# An antibody Fv against an MqsR family toxin

The target is an MqsR family toxin from a type II toxin-antitoxin system of Xanthomonadales, possibly one domain of the full protein.

Target sequence: MVTQPPERKADADYSLTRVHELANRESVHYAGTRVQVDVANLGYGLEEICACLSSLRPTDFSHAERYTPRGPWHDVYKLAWGLPGRAPDDLYVKFRMDDDVLVIELCSFHQHR

Starting Fv: VH: DVQLKQSGPGLVQPSQSLSITCTVSGFSLTNHGVHWVRQSPGKGLEWLGVIWRDGDKDYNAAFISRLTISKDNSKSQVFFKMNSLQANDTGIYYCGRSRPPSKIGYWGQGTSVTVSS VL: DIQMTQTTSSLSASLGDRVTISCRASQDISGYLNWYQQKPDGTVKLLIYYTNKLQSGVPSRFSGSGSGTDYSLTISNLEQEDIATYFCQQSKSETFTFGGGTKLEIK

The two are predicted to dock like this:
């Protein structure tokens, strides 16, 4: 079976102002088990995720992607980030929003390597 | 150590105001929200409101007309004020540091409040 | 608001027993269910978050399970210090709500 590559676009689909607002209210959920495990393996939990998402800048944005023609866009950010007193992780961060619930659904959060 | 220490009066006259100060240590108010919850004989545990790290607030609709939450980040203090107390406002009032996904991760010791008639 | 029900208001058990406390939500809460312990002196601490994750410092004899609307807390090998009231709490909505509590006593 051959899978199609996701469609990409160069502009963020979600307002970073809104991302910061939701992160500050701790309105962030894991989209699945894999991302929860990846976060835990970095030594983080949702508290650290909220802090990271609150710090995202436009210059950290990489691209948006979607997996079906009518599916939700996912915004991808790449940045160096970490807790005080340890070396920053070089992170790949991907999320979408659920506008009906007003929640960030975290889809990827892992180190590049 | 994360700690939340509460102060304020224990006895309040009907129709008067309740003021409680929650002084925090082991974390910064610029990094976490602080919730307020009470426990009463008639209603058990009830969420009252929250002040977020950026100063935004959310209140339980039942209390929004008489409740004000504020803070001073530099003093590590959160202030709770509720007006027009009645007998059914008697209970134990708690502050608590936010912790997703549970909402409250760490609790203050509680302030016992009696509204005398 | 999402209503949380703990039908058992009090419970007596012996030291060393396995105890299960039940909690039901009025609608699906997708695992956003937490457990708090209130000691007789009024101090409250988080025990379990997100259905089955233990808070740091909580003994492993505490465990949680459930899904959808039905959840439970299990205490194995009951100890004297477990005398407390146990509250479930949903955190799916911003207006989070608590069950009525289950008071645990040791015979």
């Amino acid at each position: 079976m051959v899978t199609q590559p996701p469609e990409r676009k160069a502009d963020a689909d979600y307002s970073l102002t809104r991302v910061h607002e939701l992160a500050n209210r701790e309105s962030v959920h894991y989209a699945g088990t894999r991302v929860q495990v990846d976060v835990a393996n970095l030594g983080y939990g949702l508290e650290e995720i909220c802090a990271c998402l609150s710090s995202l800048r436009p210059t950290d944005f990489s691209h948006a992607e979607r997996y079906t023609p009518r599916g939700p866009w996912h915004d991808v950010y790449k940045l160096a980030w970490g807790l005080p007193g340890r070396a920053p992780d070089d992170l790949y961060v991907k999320f979408r929003m659920d506008d009906d619930v007003l929640v960030i659904e975290l889809c990827s959060f892992h180190q590049h390597r | 150590d994360v700690q939340l220490k509460q102060s304020g009066p224990g006895l309040v006259q009907p129709s008067q105001s309740l003021s409680i100060t929650c002084t925090v240590s082991g974390f910064s108010l610029t990094n976490h929200g602080v919730h307020w919850v009470r426990q009463s004989p008639g209603k058990g545990l009830e969420w009252l409101g929250v002040i977020w790290r950026d100063g935004d607030k959310d209140y339980n609709a039942a209390f929004i007309s008489r409740l004000t939450i504020s803070k001073d980040n530099s003093k590590s203090q959160v202030f709770f004020k509720m007006n027009s107390l009645q007998a059914n406002d008697t209970g134990i009032y708690y502050c608590g540091r936010s912790r997703p996904p549970s909402k409250i991760g760490y609790w203050g010791q509680g302030t016992s409040v009696t509204v005398s008639s | 608001d999402i209503q949380m029900t703990q039908t058992t208001s009090s419970l007596s058990a012996s030291l060393g027993d396995r105890v299960t406390i039940s909690c039901r939500a009025s609608q699906d809460i997708s695992g956003y269910l937490n457990w708090y312990q209130q000691k007789p002196d009024g101090t409250v601490k988080l025990l379990i978050y997100y259905t089955n994750k233990l808070q740091s410092g909580v003994p492993s004899r505490f465990s949680g399970s459930g899904s959808g609307t039905d959840y439970s807390l299990t205490i194995s090998n009951l100890e004297q210090e477990d005398i407390a009231t146990y509250f479930c709490q949903q955190s799916k909505s911003e207006t989070f709500t608590f069950g009525g509590g289950t008071k645990l006593e040791i015979k």

The site spans a helix end carrying Asn24 and Arg25, the loop residue Glu26, a strand with His29 and Tyr30, and a second helix with Leu46 and Glu47. Val101 and Val103 lie at its edge. Binder residues are labelled VH or VL and numbered sequentially along each chain; unlabelled residues are the target's.

At the start, CDR-H2 faces Asn24 through Glu26, CDR-H3 meets Glu26, Leu46 and Glu47, and VL Tyr32 rests against His29. Every structure and outcome here is computed, and none is measured.

## The heavy-chain loops across the site

Round 1 swaps VH aspartate 54 to threonine, VH serine 98 to arginine, VH proline 101 to valine and VL lysine 53 to tyrosine. The serine hydrogen-bonds to Glu26 and the proline contacts Leu46, while the aspartate and lysine only graze Asn24 and Gln36. The predicted binding call is a large loss, and the start remains the running best. No reliable pose emerges. Arginine may be too bulky for the serine's place, but no swap is isolated.

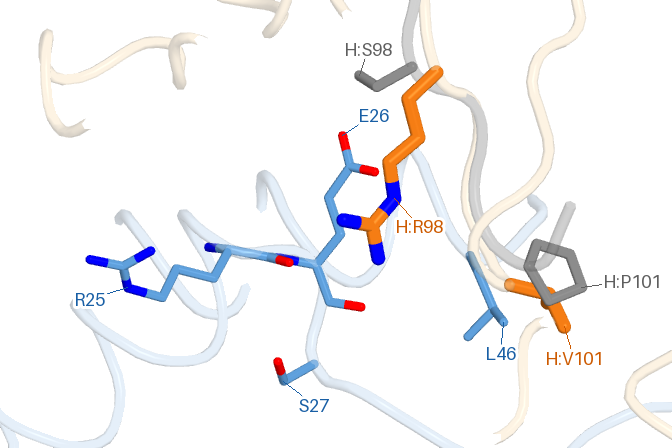
VH serine 98 to arginine and proline 101 to valine, overlaid on the earlier pose near Glu26 and Leu46, with old side chains gray, new ones orange and target residues blue. The close-ups each come from a single predicted structure, whose polar contacts are dashed; some don't hold up in repeat predictions, and the text doesn't count them.

Round 2 swaps VH arginine 53 to phenylalanine, VH aspartate 56 to glycine and VL tyrosine 50 to methionine. The arginine hydrogen-bonds to Asn24 and Ser54, the aspartate forms a salt bridge with Arg25, and the tyrosine has no lasting contact. Predicted binding moves sharply downward, so the set is dropped. The Fv finds no dependable placement, perhaps because CDR-H2 loses polar partners on a polar surface.

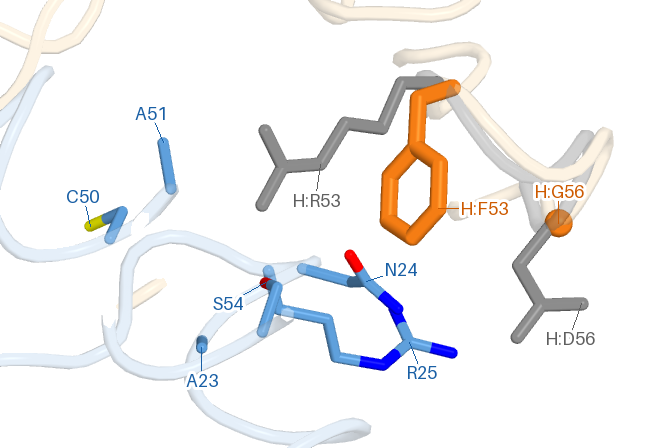
VH arginine 53 to phenylalanine and aspartate 56 to glycine, overlaid on the earlier pose near Asn24, Arg25 and Ser54.

Round 3 swaps VH aspartate 56 to tyrosine, VH arginine 99 to isoleucine and VH proline 100 to serine. The aspartate pairs with Arg25, the arginine brushes Glu26 and Glu47, and the proline sits against both glutamates and Leu46. The computed effect on binding, judged against the running best, is a large reduction, and nothing is kept. The pose is unresolved; losing the proline's rigid ring is one possible cause.

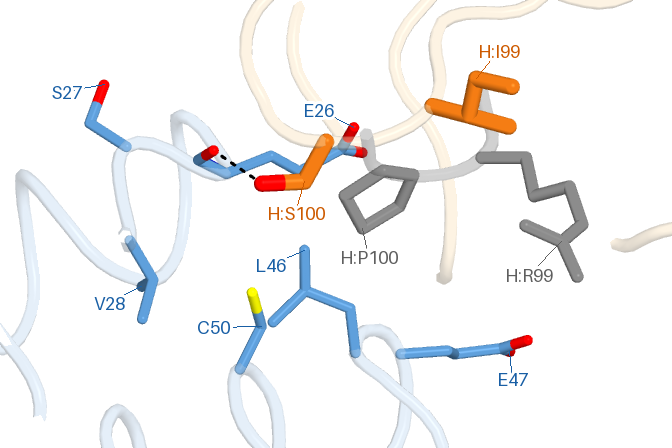
VH proline 100 to serine and arginine 99 to isoleucine, with Glu26, Leu46 and Glu47.

## Around target Asn24

Round 4 swaps only VH aspartate 56 to threonine, replacing a salt-bridge partner of Arg25. The variant is modelled as an improved binder and becomes the running best. Threonine hydrogen-bonds to Asn24, as VH Asp54 now does in place of VH Arg53. VH Trp52 also gains contact with Asn24, and VH Pro101 with His29. A small hydroxyl side chain seems to suit the asparagine's amide, and Arg25 still has VH Asp58 to balance its charge.

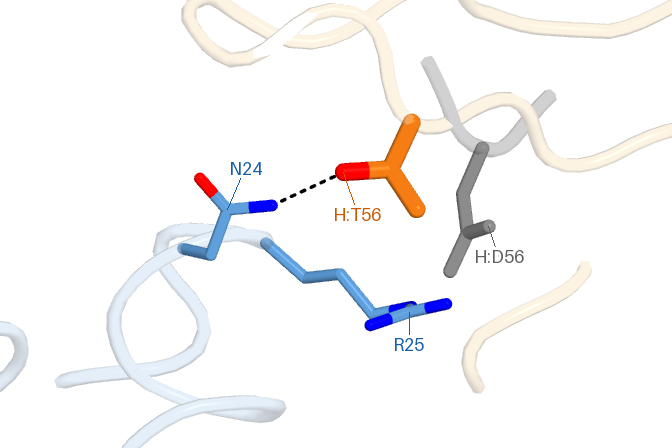
VH aspartate 56 to threonine, with Asn24 and Arg25.

Round 5 swaps VH aspartate 54 to glutamate, lengthening a side chain that hydrogen-bonds to Asn24. The predicted binding call is a loss, so aspartate stays. Glutamate merely leans on Asn24. VH Arg53 regains its bond there, but VH Thr56 and VH Trp52 lose their hold. With charge unchanged, the extra length probably spoils the geometry.

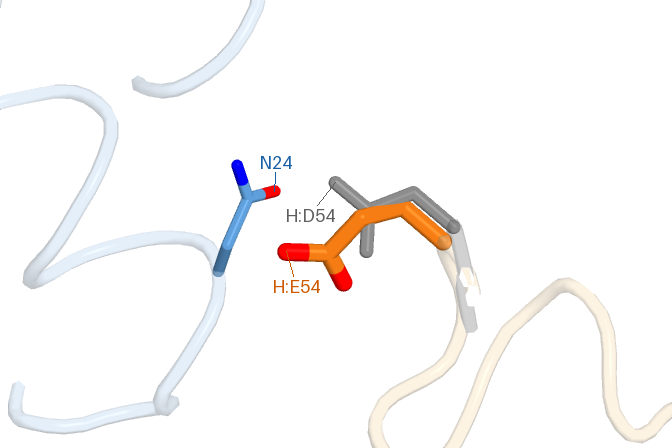
VH aspartate 54 to glutamate, with Asn24.

Round 6 swaps VH arginine 53 to glycine, VH aspartate 54 to alanine and VH serine 102 to isoleucine. The arginine skims both helices, the aspartate bonds to Asn24, and the serine bonds to Ser27 and, backbone to backbone, to Glu26. The predicted direction for binding is downward, and the running best stands. The Fv adopts a different pose, with the alanine's backbone bonded to Glu105 and the isoleucine against Tyr30, Thr33 and Gln36. Removing polar anchors may let it slide.

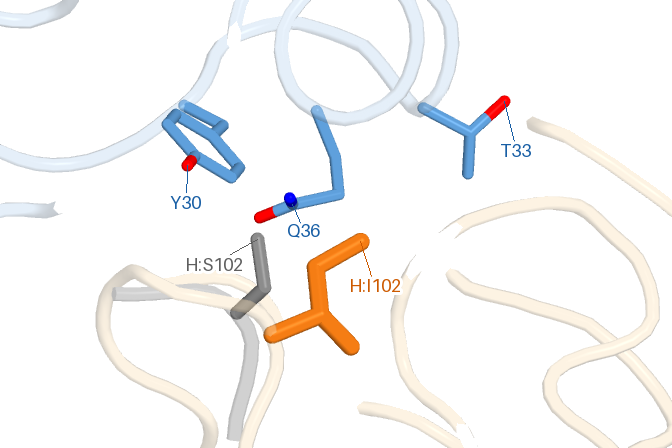
VH serine 102 to isoleucine, with Tyr30, Thr33 and Gln36, and the old binder overlaid on the variant's pose.

Round 7 swaps VH arginine 53 to glutamine, VH proline 101 to valine, VH serine 102 to leucine and VL tyrosine 50 to arginine. The arginine and serine sit as before, the proline contacts His29 and Leu46, and the tyrosine contacts His29. The expected effect on binding is a large reduction, and all are discarded. No credible pose remains. Disturbing the CDR-H3 tip and the packing around His29 together may be too much.

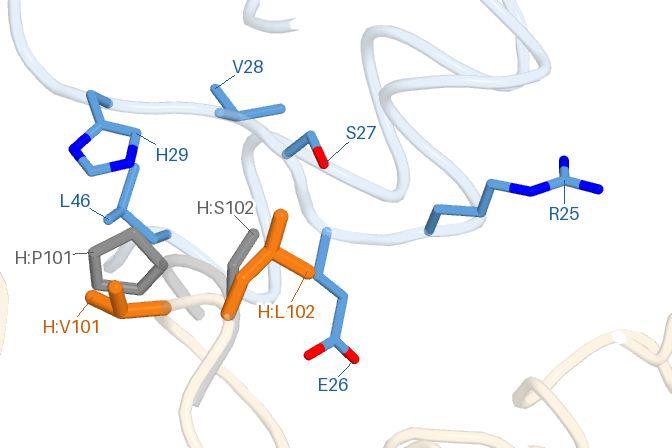
VH proline 101 to valine and serine 102 to leucine, overlaid on the earlier pose near Glu26, Ser27, His29 and Leu46.

## The VL edge and the VH loops

Round 8 swaps VH aspartate 54 to lysine, VL tyrosine 32 to phenylalanine and VL lysine 92 to leucine. The aspartate bonds to Asn24. The tyrosine contacts His29 and Val103 and bonds to Glu105, while the lysine pairs with Asp100 and touches Leu102. The variant is predicted to be a compromised binder and is set aside. The phenylalanine and leucine make little or no contact, and VL Glu94 loses a salt bridge to Arg18. As in round 5, a longer VH residue 54 only rests on Asn24 and VH Thr56 loses its bond, which may explain part of the decline.

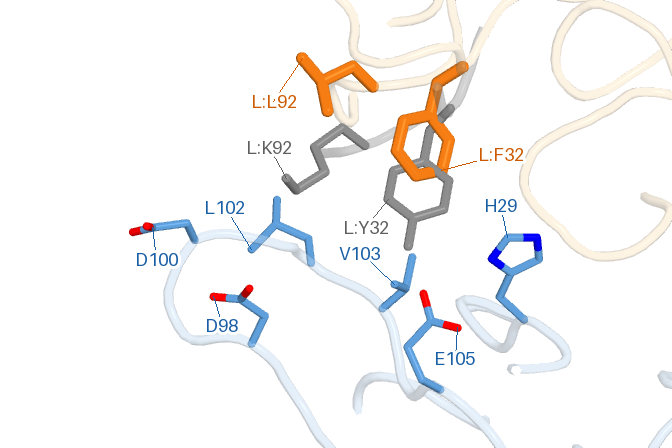
VL tyrosine 32 to phenylalanine and lysine 92 to leucine, with His29, Asp100, Val103 and Glu105.

Round 9 swaps VH asparagine 31 to arginine, at a CDR-H1 position with no persistent target contact. The predicted binding call is essentially no change, and asparagine stays. Arginine finds no steady partner either, which probably explains the indifference.

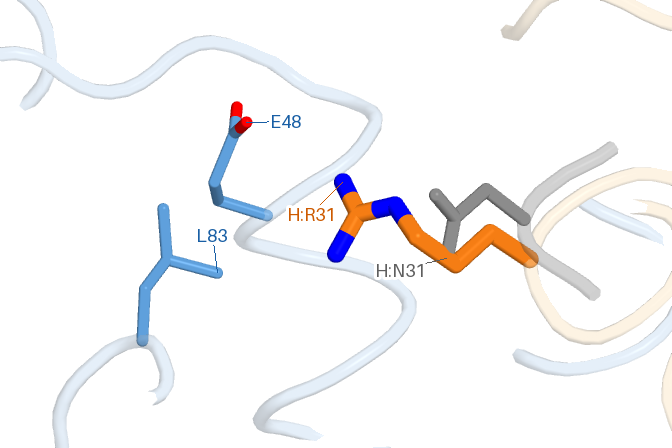
VH asparagine 31 to arginine, with Glu48 and Leu83.

Round 10 swaps VH aspartate 54 to asparagine, VH glycine 105 to alanine and VL tyrosine 32 to phenylalanine. The aspartate bonds to Asn24, the glycine is off the interface, and the tyrosine meets His29, Val103 and Glu105. Predicted binding moves upward, and all three enter the running best. Asparagine keeps the aspartate's length and its bond. Phenylalanine keeps the ring packing but loses the Glu105 bond, and alanine makes no steady contact. No new contact at these positions explains the gain.

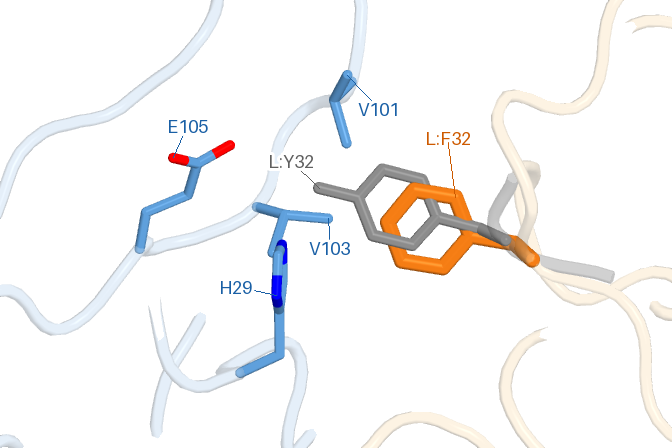
VL tyrosine 32 to phenylalanine, with His29, Val101, Val103 and Glu105.

Round 11 swaps VH arginine 53 to phenylalanine, VH serine 98 to proline, VH arginine 99 to phenylalanine and VL glutamate 94 to isoleucine. All three VH residues now bond to Glu26, VH Arg99 also pairs with Glu47, and the VL glutamate pairs with Arg25. The computed effect on binding is a large reduction, so none is retained. There is no trustworthy pose, plausibly because nonpolar side chains leave these target charges without partners.

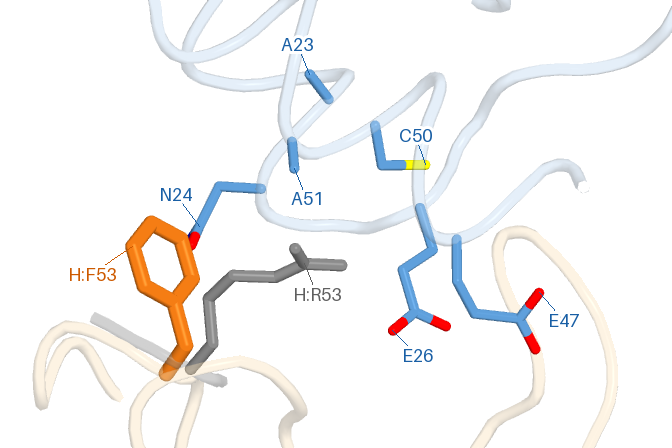
VH arginine 53 to phenylalanine, overlaid on the earlier pose near Asn24, Glu26 and Glu47.

Round 12 swaps VH arginine 99 to methionine, VH lysine 103 to proline, VL lysine 92 to leucine and VL phenylalanine 96 to arginine. The arginine pairs with Glu47 and bonds through its backbone to Glu26, VL Lys92 grazes Asp100, and the others lack steady contacts. The variant is modelled as an improved binder and becomes the running best. Methionine keeps the backbone bond and leucine settles against Leu102, while the proline and new arginine stay off the target. The salt bridge goes, as do the Asn24 contacts of VH Trp52 and VH Thr56. Nonpolar packing or a stiffer CDR-H3 may compensate, but credit cannot be assigned.

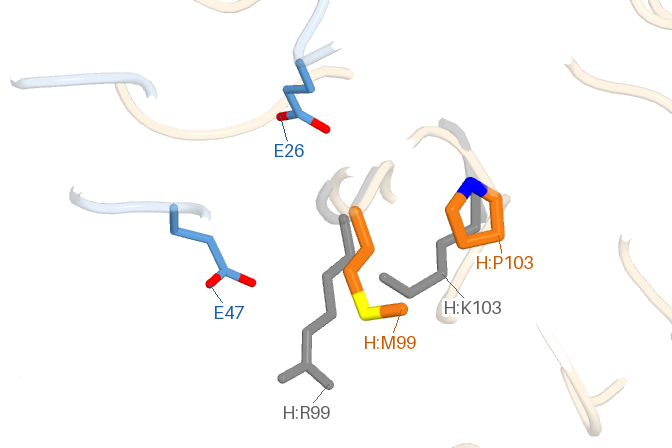
VH arginine 99 to methionine and lysine 103 to proline, with Glu26 and Glu47.

## CDR-H3 and its flanks

Round 13 swaps VH proline 100 to glutamate, where the ring nestles among Glu26, Leu46, Glu47 and Cys50. The predicted binding call is a large loss, so proline stays. No convincing pose forms. An acid between target glutamates is probably repelled, and the loop loses a constraint, as it does with serine in round 3.

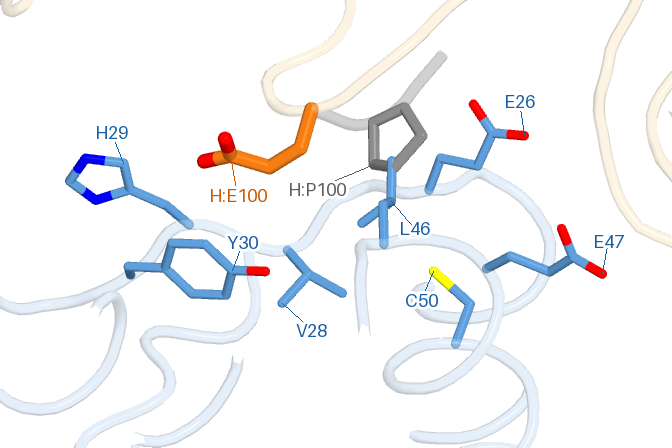
VH proline 100 to glutamate, with Glu26, Leu46, Glu47 and Cys50.

Round 14 swaps VH serine 98 to threonine, adding a methyl group beside a hydrogen bond to Glu26. The predicted direction for binding is downward, and serine stays. Threonine touches Glu26 without bonding. VH His32 and the VH Gly33 backbone take up bonds to that glutamate, but VH Trp52 and VH Met99 lose it. The space appears tight, consistent with the rounds containing arginine or proline here.

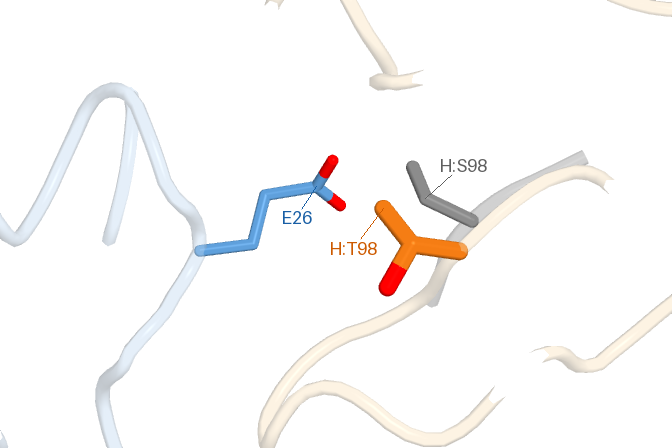
VH serine 98 to threonine, with Glu26.

Round 15 swaps VH aspartate 58 to asparagine, VL phenylalanine 32 to isoleucine and VL leucine 92 to isoleucine. These residues meet Arg25, Val103 and Leu102 respectively, the first through a salt bridge. The expected effect on binding is a large reduction, and the running best holds. VL Ile32 still contacts Val103, but VH Asn58 and VL Ile92 hardly reach their partners. VL Glu94 picks up Arg25 and VH Thr56 regains Asn24, apparently without making up for it. The neutralized aspartate is a plausible but unisolated cause.

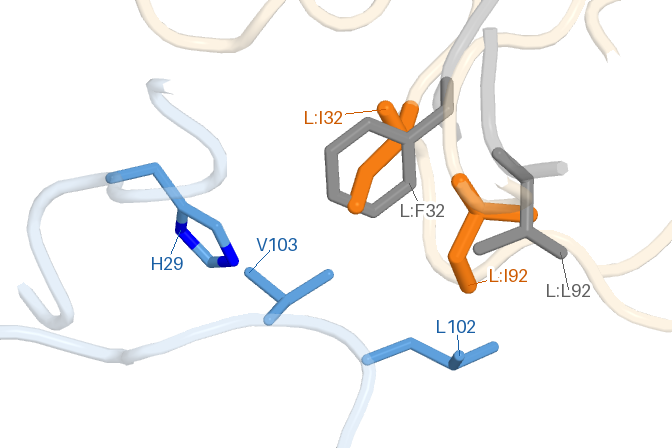
VL phenylalanine 32 to isoleucine and leucine 92 to isoleucine, with His29, Leu102 and Val103.

Round 16 swaps VH proline 101 to tyrosine, at a position resting on His29. The variant is predicted to be an improved binder and is kept. Tyrosine spans His29 and Leu46 and hydrogen-bonds to the Tyr30 backbone. The VH Gly33 backbone bonds to Glu26, VH Thr56 bonds to Asn24 and VL Phe32 reaches Val101, though VH Pro100 leaves Cys50. A broad ring with a polar tip likely suits this patch, and the valine of rounds 1 and 7 offers neither feature.

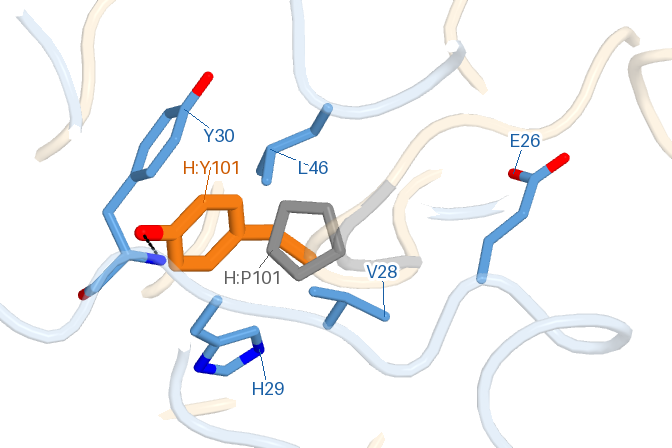
VH proline 101 to tyrosine, with His29, Tyr30 and Leu46.

## What the target wants

The round 16 design is the overall best, with a confidently modelled interface and far better predicted binding than the start. It carries VH Asn54, Thr56, Met99, Tyr101, Pro103 and Ala105, and VL Phe32, Leu92 and Arg96.

Final Fv: VH: DVQLKQSGPGLVQPSQSLSITCTVSGFSLTNHGVHWVRQSPGKGLEWLGVIWRNGTKDYNAAFISRLTISKDNSKSQVFFKMNSLQANDTGIYYCGRSMPYSPIAYWGQGTSVTVSS VL: DIQMTQTTSSLSASLGDRVTISCRASQDISGFLNWYQQKPDGTVKLLIYYTNKLQSGVPSRFSGSGSGTDYSLTISNLEQEDIATYFCQQSLSETRTFGGGTKLEIK

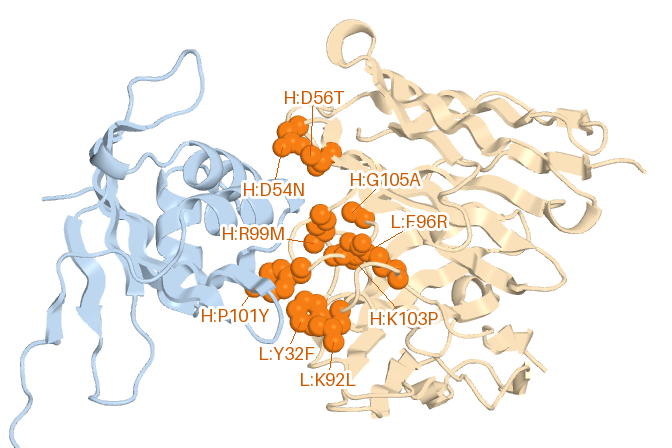
The final complex, with the target pale blue, the binder pale orange and side chains that differ from the start as orange spheres.

The predictions favor a close polar fit around Glu26, supplied by VH Ser98, VH Arg53 and the backbones of VH Gly33 and Met99. Asn24 prefers short hydrogen-bonding side chains, with asparagine or aspartate at VH 54 and threonine at VH 56. VH Trp52 covers Arg25 and Glu26, while VH Asp58 and VH Arg97 provide opposite charges for Arg25 and Glu47.

For packing, they favor proline at VH 100 and tyrosine at VH 101, over Leu46 and His29. VL Phe32 and Tyr50 add rings against His29, and VL Phe32 and Leu92 cover the nonpolar edge around Val101, though no VL swap is tested alone.

The predictions argue against longer side chains at VH 54, added bulk at VH 98 and an acid at VH 100. They also discourage stripping several polar contacts at once from the stretch between Asn24 and Glu26.